Fitting a nanobody to a YbaB/EbfC family protein

This site asks a binder to handle two kinds of chemistry at once: a helix face with small side chains that offer little to grip, and a loop that carries opposite charges side by side. The target is a YbaB/EbfC family nucleoid-associated protein from Streptosporangiaceae. Every structure and effect described here is computed, not measured.

Target: MATAHAESKDGWVSVEYNTAVGVQDLRLDPRAMRMDSAGLAATILALIRQAREQAEAEDRRRAEELLGTDNGLFADRQFIGDQLRHATGTLQQNLEQASATIDRIRALLRP

Starting nanobody: QVQLVESGGGLVQAGGSLRLSCAASGATSSLSAMTWFRQAPGKEREFVAAVILSVGYTTYLPSVKGRFTISRDNAKNTVYLQMSSLKPEDTAVYYCGGNTKVVLNYDYPPDYWGQGTQVTVSS

Folding the sequences together gives this model.
């Protein structure tokens, strides 16, 4: 399954997303921890969405190539259905993980 | 590439309101954030407001918070700056900016700039 990376322009926040696993890495530069927590949380959410969109677009591209492969397309409807169900479950898991991560970050930033 | 075109500037009396528009065209799907900057004569360009397009988070220069609102038309690639309770110190050329990556430090210049639109607030 596809993996994608997204980062903020300043390089202070980066996210790695895999369509099978979900968010698999989140890195924060110490300078990001000094910024407003709501802005940091919004940045993390935006990067997660960006990385997920990129990884899912790559999976769609690969699926299209498989479906367009001459005689070599052997993926049945079950394979496509499993990918769709997995992506849906992964989205829910990623949202839950992002929320938990934000809560953890907010706890660290409180006095 | 992305092109940004500002509009809506003009002359207004103190206490008045204006709405600025920034229309984006070209590879607009690559944009993650849009910003407004302003520059008064003889002063450095300063950040005014930003929106993170995917999540709708907005942030403002403290001196304009509560008076200015940045917003986006979801059906168009256009962001707005609604300016209310305008003061003579708000007089400046207002520039729209676009970033392909989200930014935490708004001192970073945007990847794309518009041409600017003049706002003049008279006493």

Numbering is sequential along each chain, not by antibody convention. The nanobody's CDR2 lies on the target helix from Ala38 to Gln50, and its CDR3 meets the target loop from Ser8 to Trp12. Replacements are always in the nanobody, and the residues they touch are the target's.

1. The first design combines Ile52Val, Val55Leu and Leu104Arg. Ile52 touches Ala42, Val55 covers Leu45, Ala46 and Arg49, and Leu104 lies among Asp10, Trp12, Val13, Met35, Leu40 and Thr43. With these replacements, binding would probably be severely compromised, so the start remains the working design. No reliable pose emerges. A long cation may fit poorly at 104, but the CDR2 changes could equally be responsible.

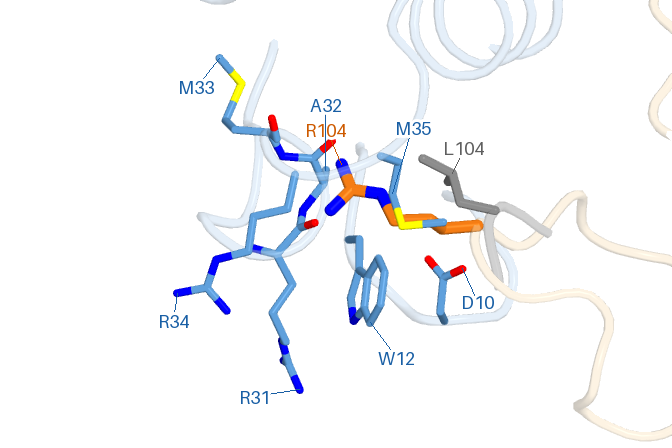
Leu104Arg laid onto the earlier pose near target Asp10, Trp12 and Met35, with the old side chain gray, the new one orange and target residues blue. Here and below, any dashes link polar atoms that lie close in one sampled model; a bond that most other predictions lack is treated as absent in the text.

2. Next come Lys101Gly, Val102Ile and Val103Leu. Lys101 forms a salt bridge with Glu7, Val102 touches Thr43 and pairs backbones with Lys9, and Val103 rests on Lys9. The modelled interface is about as good as the working design's, and none is kept. Ile102 reaches Ala46 and Leu47, and Leu103 reaches Asp10, perhaps offsetting the lost salt bridge and other contacts.

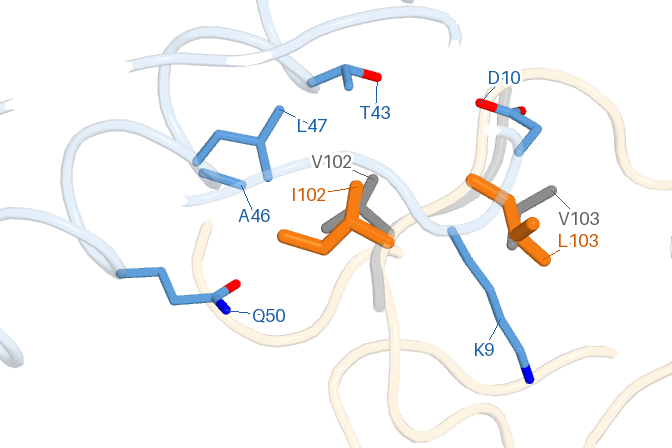
Val102Ile and Val103Leu near target Lys9, Asp10, Thr43, Ala46 and Leu47.

3. This design pairs Ser32Gln with Pro109Trp. Ser32, in CDR1, grazes Gln50, while Pro109 makes a backbone hydrogen bond to Lys9. Predicted affinity stands above that of the working design, and both are carried forward. Gln32 now lies against Gln50, and Trp109 only preserves the backbone bond. Glutamine's reach may help, though the two effects cannot be separated.

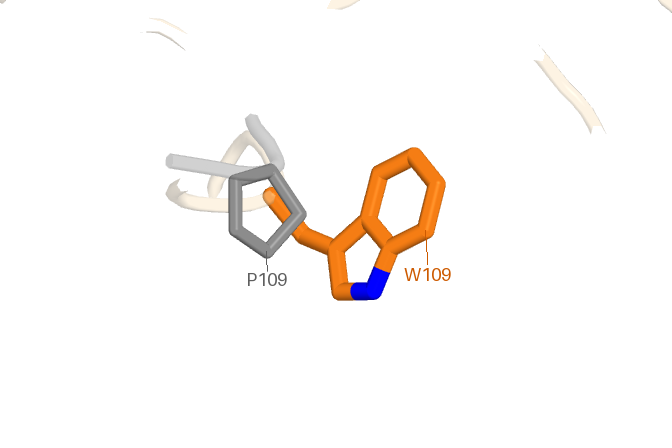
Pro109Trp, with no target residue near enough to be drawn.

4. Ala33Glu, Lys101Gln and Leu104Glu come together. Ala33 has no stable contact, Lys101 pairs with Glu7, and Leu104 now touches Met35 and Thr43. Binding would probably improve, and all three join the working design. Glu33 finds no steady partner, while Gln101 bonds to the Glu7 backbone. Glu104 hydrogen-bonds to Ser8 and the backbone of Asp10, Gly11 and Trp12. A carboxylate suits a loop's backbone amides, which may outweigh repulsion from Asp10, but its contribution is not isolated.

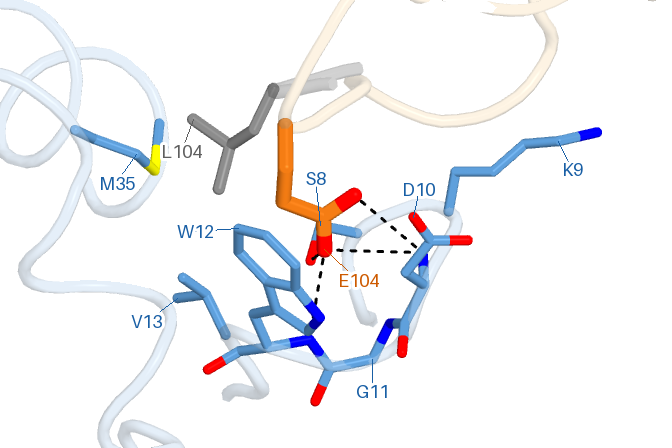
Leu104Glu beside target Ser8, Asp10, Gly11 and Trp12.

5. Asn105His changes a residue that only brushes Asp10. The computed interface is roughly equal to the working design's, so asparagine stays. The histidine ring meets Trp12, but the nanobody's Glu104 loses Ser8, possibly an even trade.

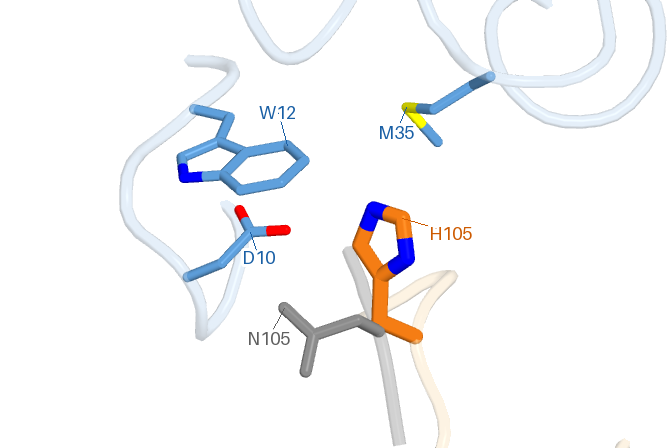
Asn105His near target Asp10, Trp12 and Met35.

6. Gln32Ser and Gln101Ser shorten two side chains. Gln32 touches Gln50, and Gln101 bonds to the Glu7 backbone while lying along Ser8 and Lys9. Expected affinity falls far below that of the working design, and both are discarded. Ser32 scarcely reaches Gln50, and Ser101 retains only Lys9. Lost reach is plausible, although design 2 tolerated glycine at 101 in a different setting.

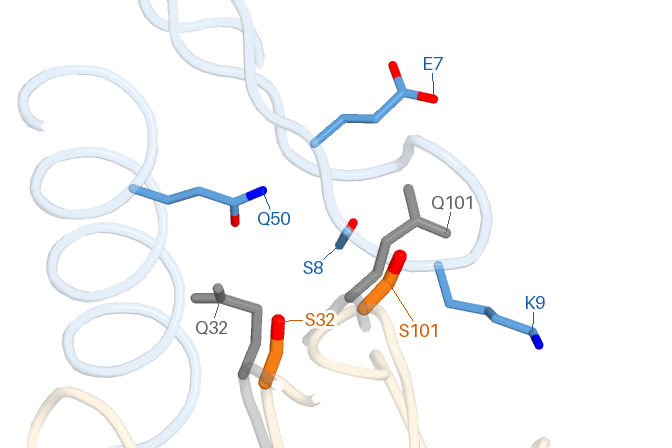
Gln101Ser and Gln32Ser with target Glu7, Ser8, Lys9 and Gln50.

7. Gln32Ser is now paired with Glu104Leu, changing the residues that meet Gln50 and the loop backbone. Binding would probably be much weaker, so neither is kept. Ser32 again barely reaches Gln50. Leu104 touches Val13, Met35 and Thr43 and makes one backbone bond to Asp10, but its side chain cannot hydrogen-bond. Either loss could matter.

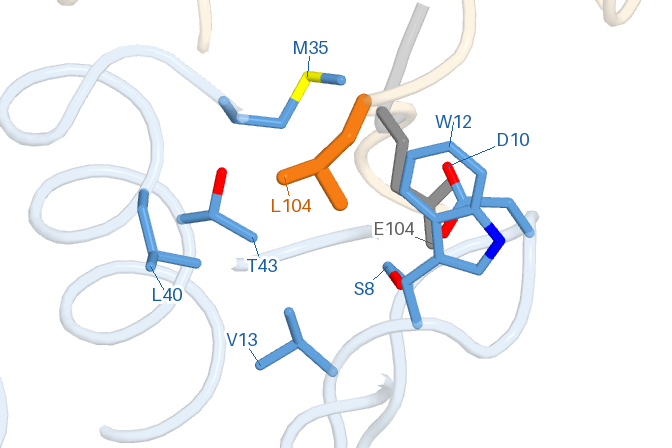
Glu104Leu among target Asp10, Trp12, Val13, Met35 and Thr43.

8. Val103Leu alone enlarges a residue resting on Lys9. The predicted interface is far worse than the working design's, and valine stays. Leu103 adds contact with Asp10, while the nanobody's Glu104 loses its Asp10 backbone bond and its packing on Ser8 and Asp10. In this setting, leucine may unsettle its neighbour.

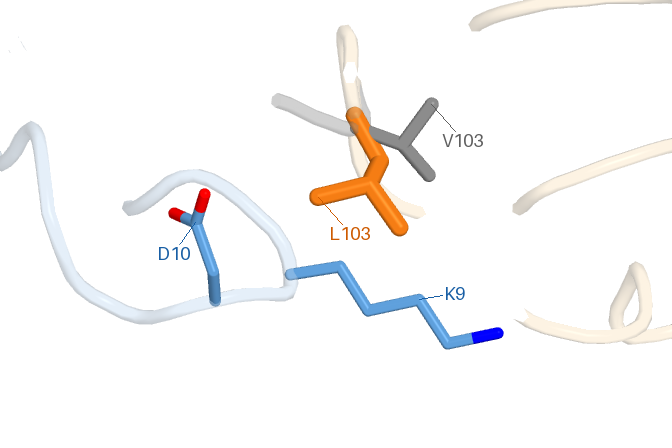
Val103Leu beside target Lys9 and Asp10.

9. Val103Pro accompanies Glu104Leu, altering the residue on Lys9 and the one bonded into the loop. Predicted affinity is below that of the working design, which is retained. Pro103 still touches Lys9, and Leu104 packs broadly. With the nanobody's Gln32 intact, this suggests that packing cannot replace the glutamate's hydrogen bonds, though proline's rigidity may also contribute.

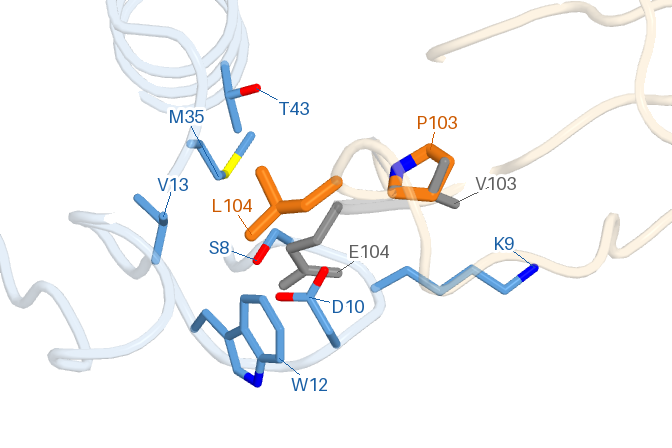
Glu104Leu and Val103Pro near target Ser8, Lys9, Asp10, Trp12 and Met35.

10. Asn99Asp changes a CDR3 residue that currently has no steady contact. Binding would probably be stronger, and this becomes the working design. Asp99 forms a salt bridge with Lys9, which the nanobody's Asp111 also engages. Since the size hardly changes, the added charge is the likely cause.

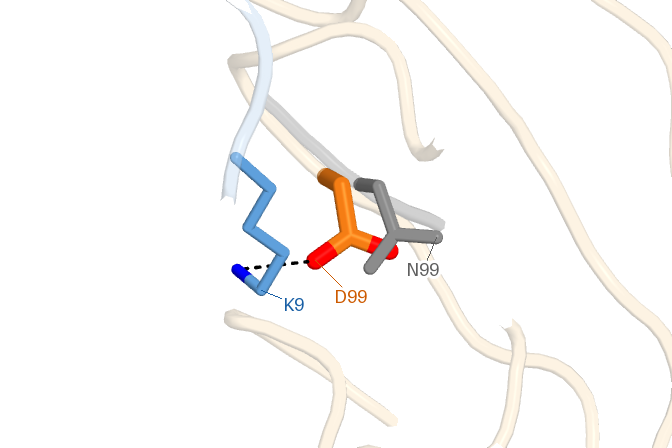
Asn99Asp beside target Lys9.

11. This design makes Asp99Glu, Glu104Asn and Asp111Gln. Both aspartates pair with Lys9, and Glu104 bonds to Ser8 and the backbone from Lys9 to Trp12. The modelled interface is worse than the working design's, and all three are dropped. Glu99 keeps its salt bridge, but Gln111 only grazes Lys9 and Asn104 holds just Asp10. The two lost carboxylates are the likelier explanation.

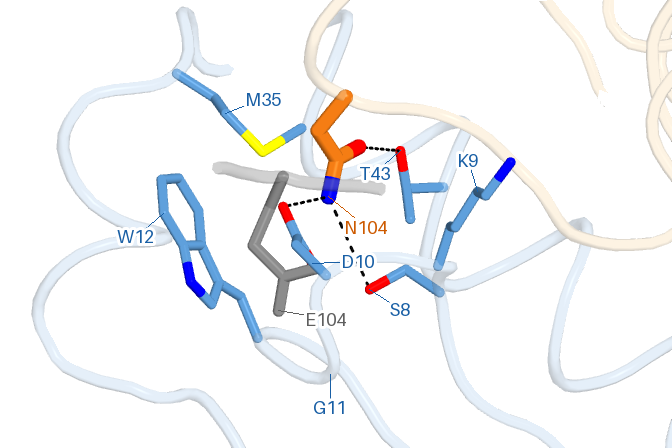
Glu104Asn beside target Ser8, Lys9, Asp10, Gly11 and Trp12.

12. Tyr57Gly, Asn105Asp and Tyr108Leu follow. Tyr57 covers Ala38, Gly39 and Ala42 and bonds to the Gly39 backbone, Asn105 brushes Asp10 and Trp12, and Tyr108 touches Lys9. Expected affinity lies far below that of the working design, so none is kept. No pose can be trusted. Small helix residues leave room for a flat ring, so losing Tyr57 may be costly, as may placing another acid near Asp10.

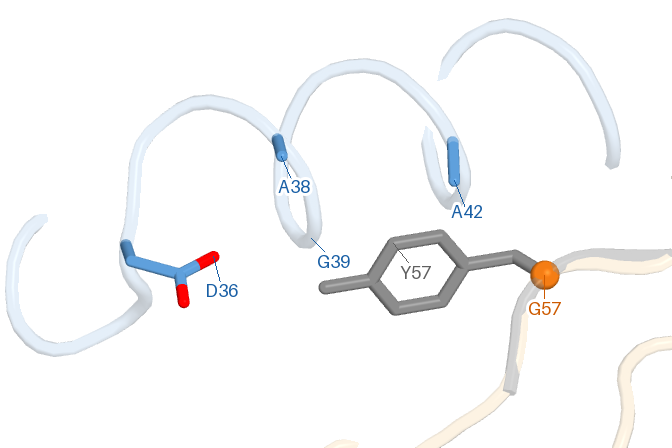
Tyr57Gly laid onto the earlier pose, with target Asp36, Ala38, Gly39 and Ala42.

13. Gln32Asn, Val102Ile and Glu104Leu change the residues on Gln50, Thr43 and the loop backbone, respectively. Binding would probably suffer badly, and the working design stands. Asn32 hydrogen-bonds to Gln50, Ile102 trades Thr43 for Ala46 and Leu47, and Leu104 makes no hydrogen bonds. That last loss fits the earlier leucine designs, but the blame cannot be apportioned.

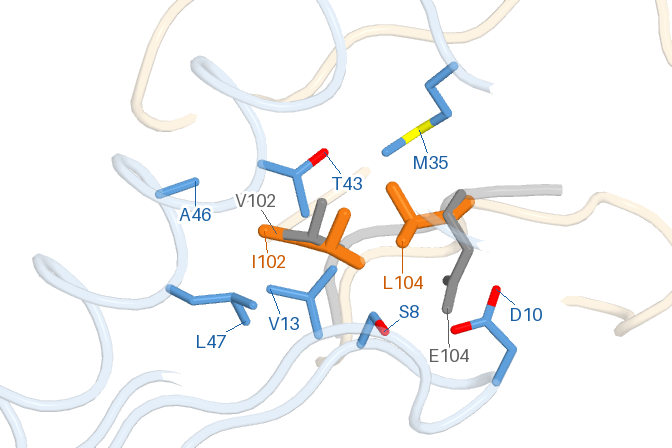
Glu104Leu and Val102Ile near target Ser8, Asp10, Met35, Thr43, Ala46 and Leu47.

14. Ile52Tyr and Asp99Arg alter the partners of Ala42 and Lys9. The computed interface is far worse than the working design's, and both are set aside. There is no dependable pose to inspect. Tyrosine may crowd the helix, and arginine would be expected to repel Lys9.

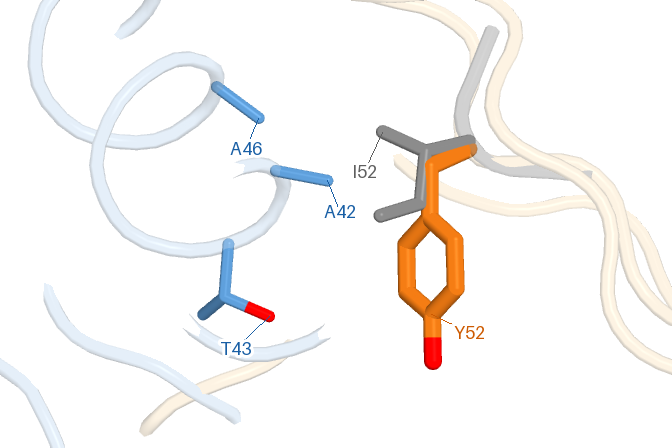
Ile52Tyr laid onto the earlier pose, with target Ala42, Thr43 and Ala46.

15. Asp99Gly removes a side chain paired with Lys9. Predicted affinity stands below that of the working design, so aspartate stays. Gly99 has no steady contact, and the nanobody's Glu104 loses Ser8. This single change supports the inference that the salt bridge helps.

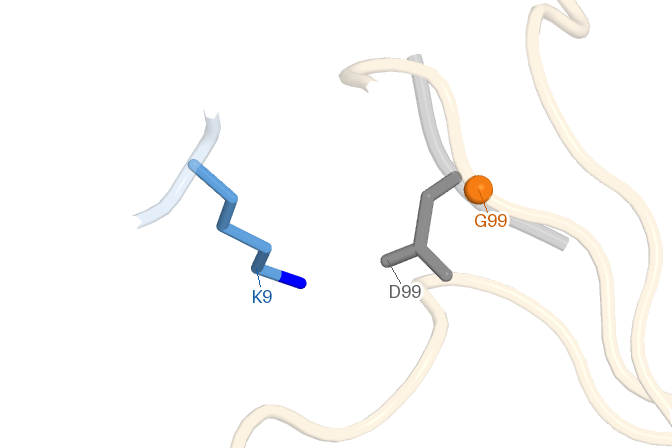
Asp99Gly beside target Lys9.

16. Tyr108Asp changes a ring that rests on Lys9. Binding would probably be about the same, and tyrosine is retained. Asp108 sits near the like charge of Asp10 without bridging to Lys9, while the nanobody's Asn105 and Trp109 gain hydrogen bonds to the loop. These may compensate, or the ring may contribute little.

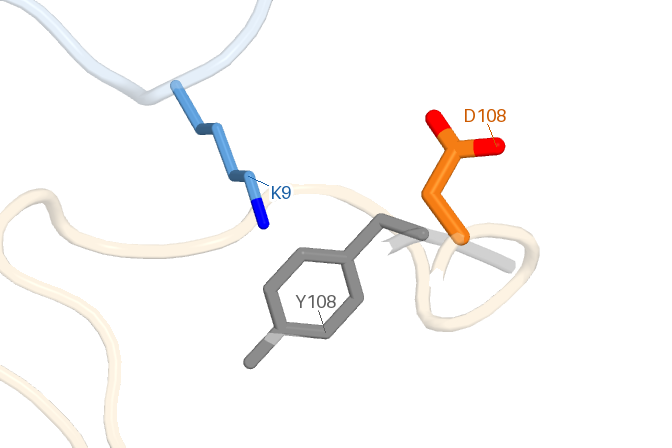
Tyr108Asp near target Lys9.

17. Val103Leu returns, now with the nanobody's Asp99 present and Val103 only grazing Lys9. The predicted interface is about level with the working design's, and valine stays. Leu103 touches Lys9, and this time the nanobody's Glu104 keeps its contacts. Leucine's cost in design 8 therefore seems to depend on its surroundings.

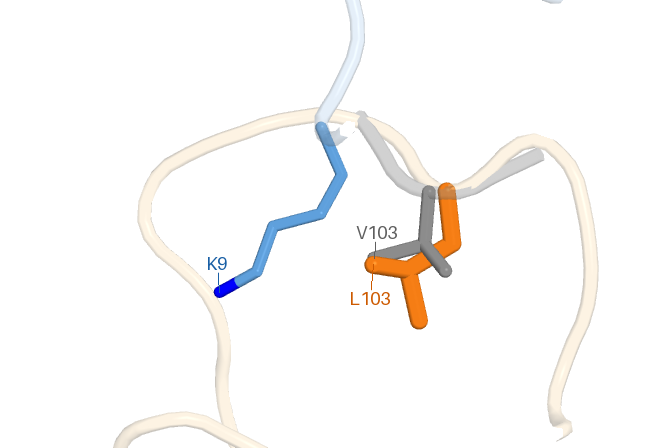
Val103Leu beside target Lys9.

The best overall is design 10, carrying Ser32Gln, Ala33Glu, Asn99Asp, Lys101Gln, Leu104Glu and Pro109Trp. Its interface is confidently modelled, and it is predicted to bind far better than the start.

Final nanobody: QVQLVESGGGLVQAGGSLRLSCAASGATSSLQEMTWFRQAPGKEREFVAAVILSVGYTTYLPSVKGRFTISRDNAKNTVYLQMSSLKPEDTAVYYCGGDTQVVENYDYWPDYWGQGTQVTVSS

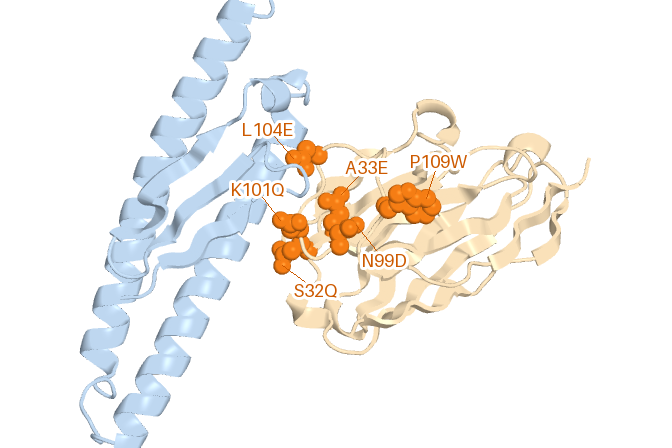
The final complex, with the target pale blue, the nanobody pale orange and side chains that differ from the start as orange spheres.

At the target's loop, the predictions favor well-placed acids: nanobody Asp99 and Asp111 on Lys9, and Glu104 against Ser8 and the loop backbone. Only position 99 is supported by single replacements. Gln101 and the Val102 backbone complete this hold. At the helix, the favored design keeps compact hydrophobic side chains at 52 and 55, a ring at 57 over Gly39, and a glutamine at 32 reaching Gln50, though none is tested alone. Nanobody positions 105 and 108 look tolerant, while 33 and 109 have no clear role. The predictions caution against removing or reversing the charge at 99, enlarging 103, and combinations that shorten Gln32, replace Glu104 or disturb the CDR2 packing.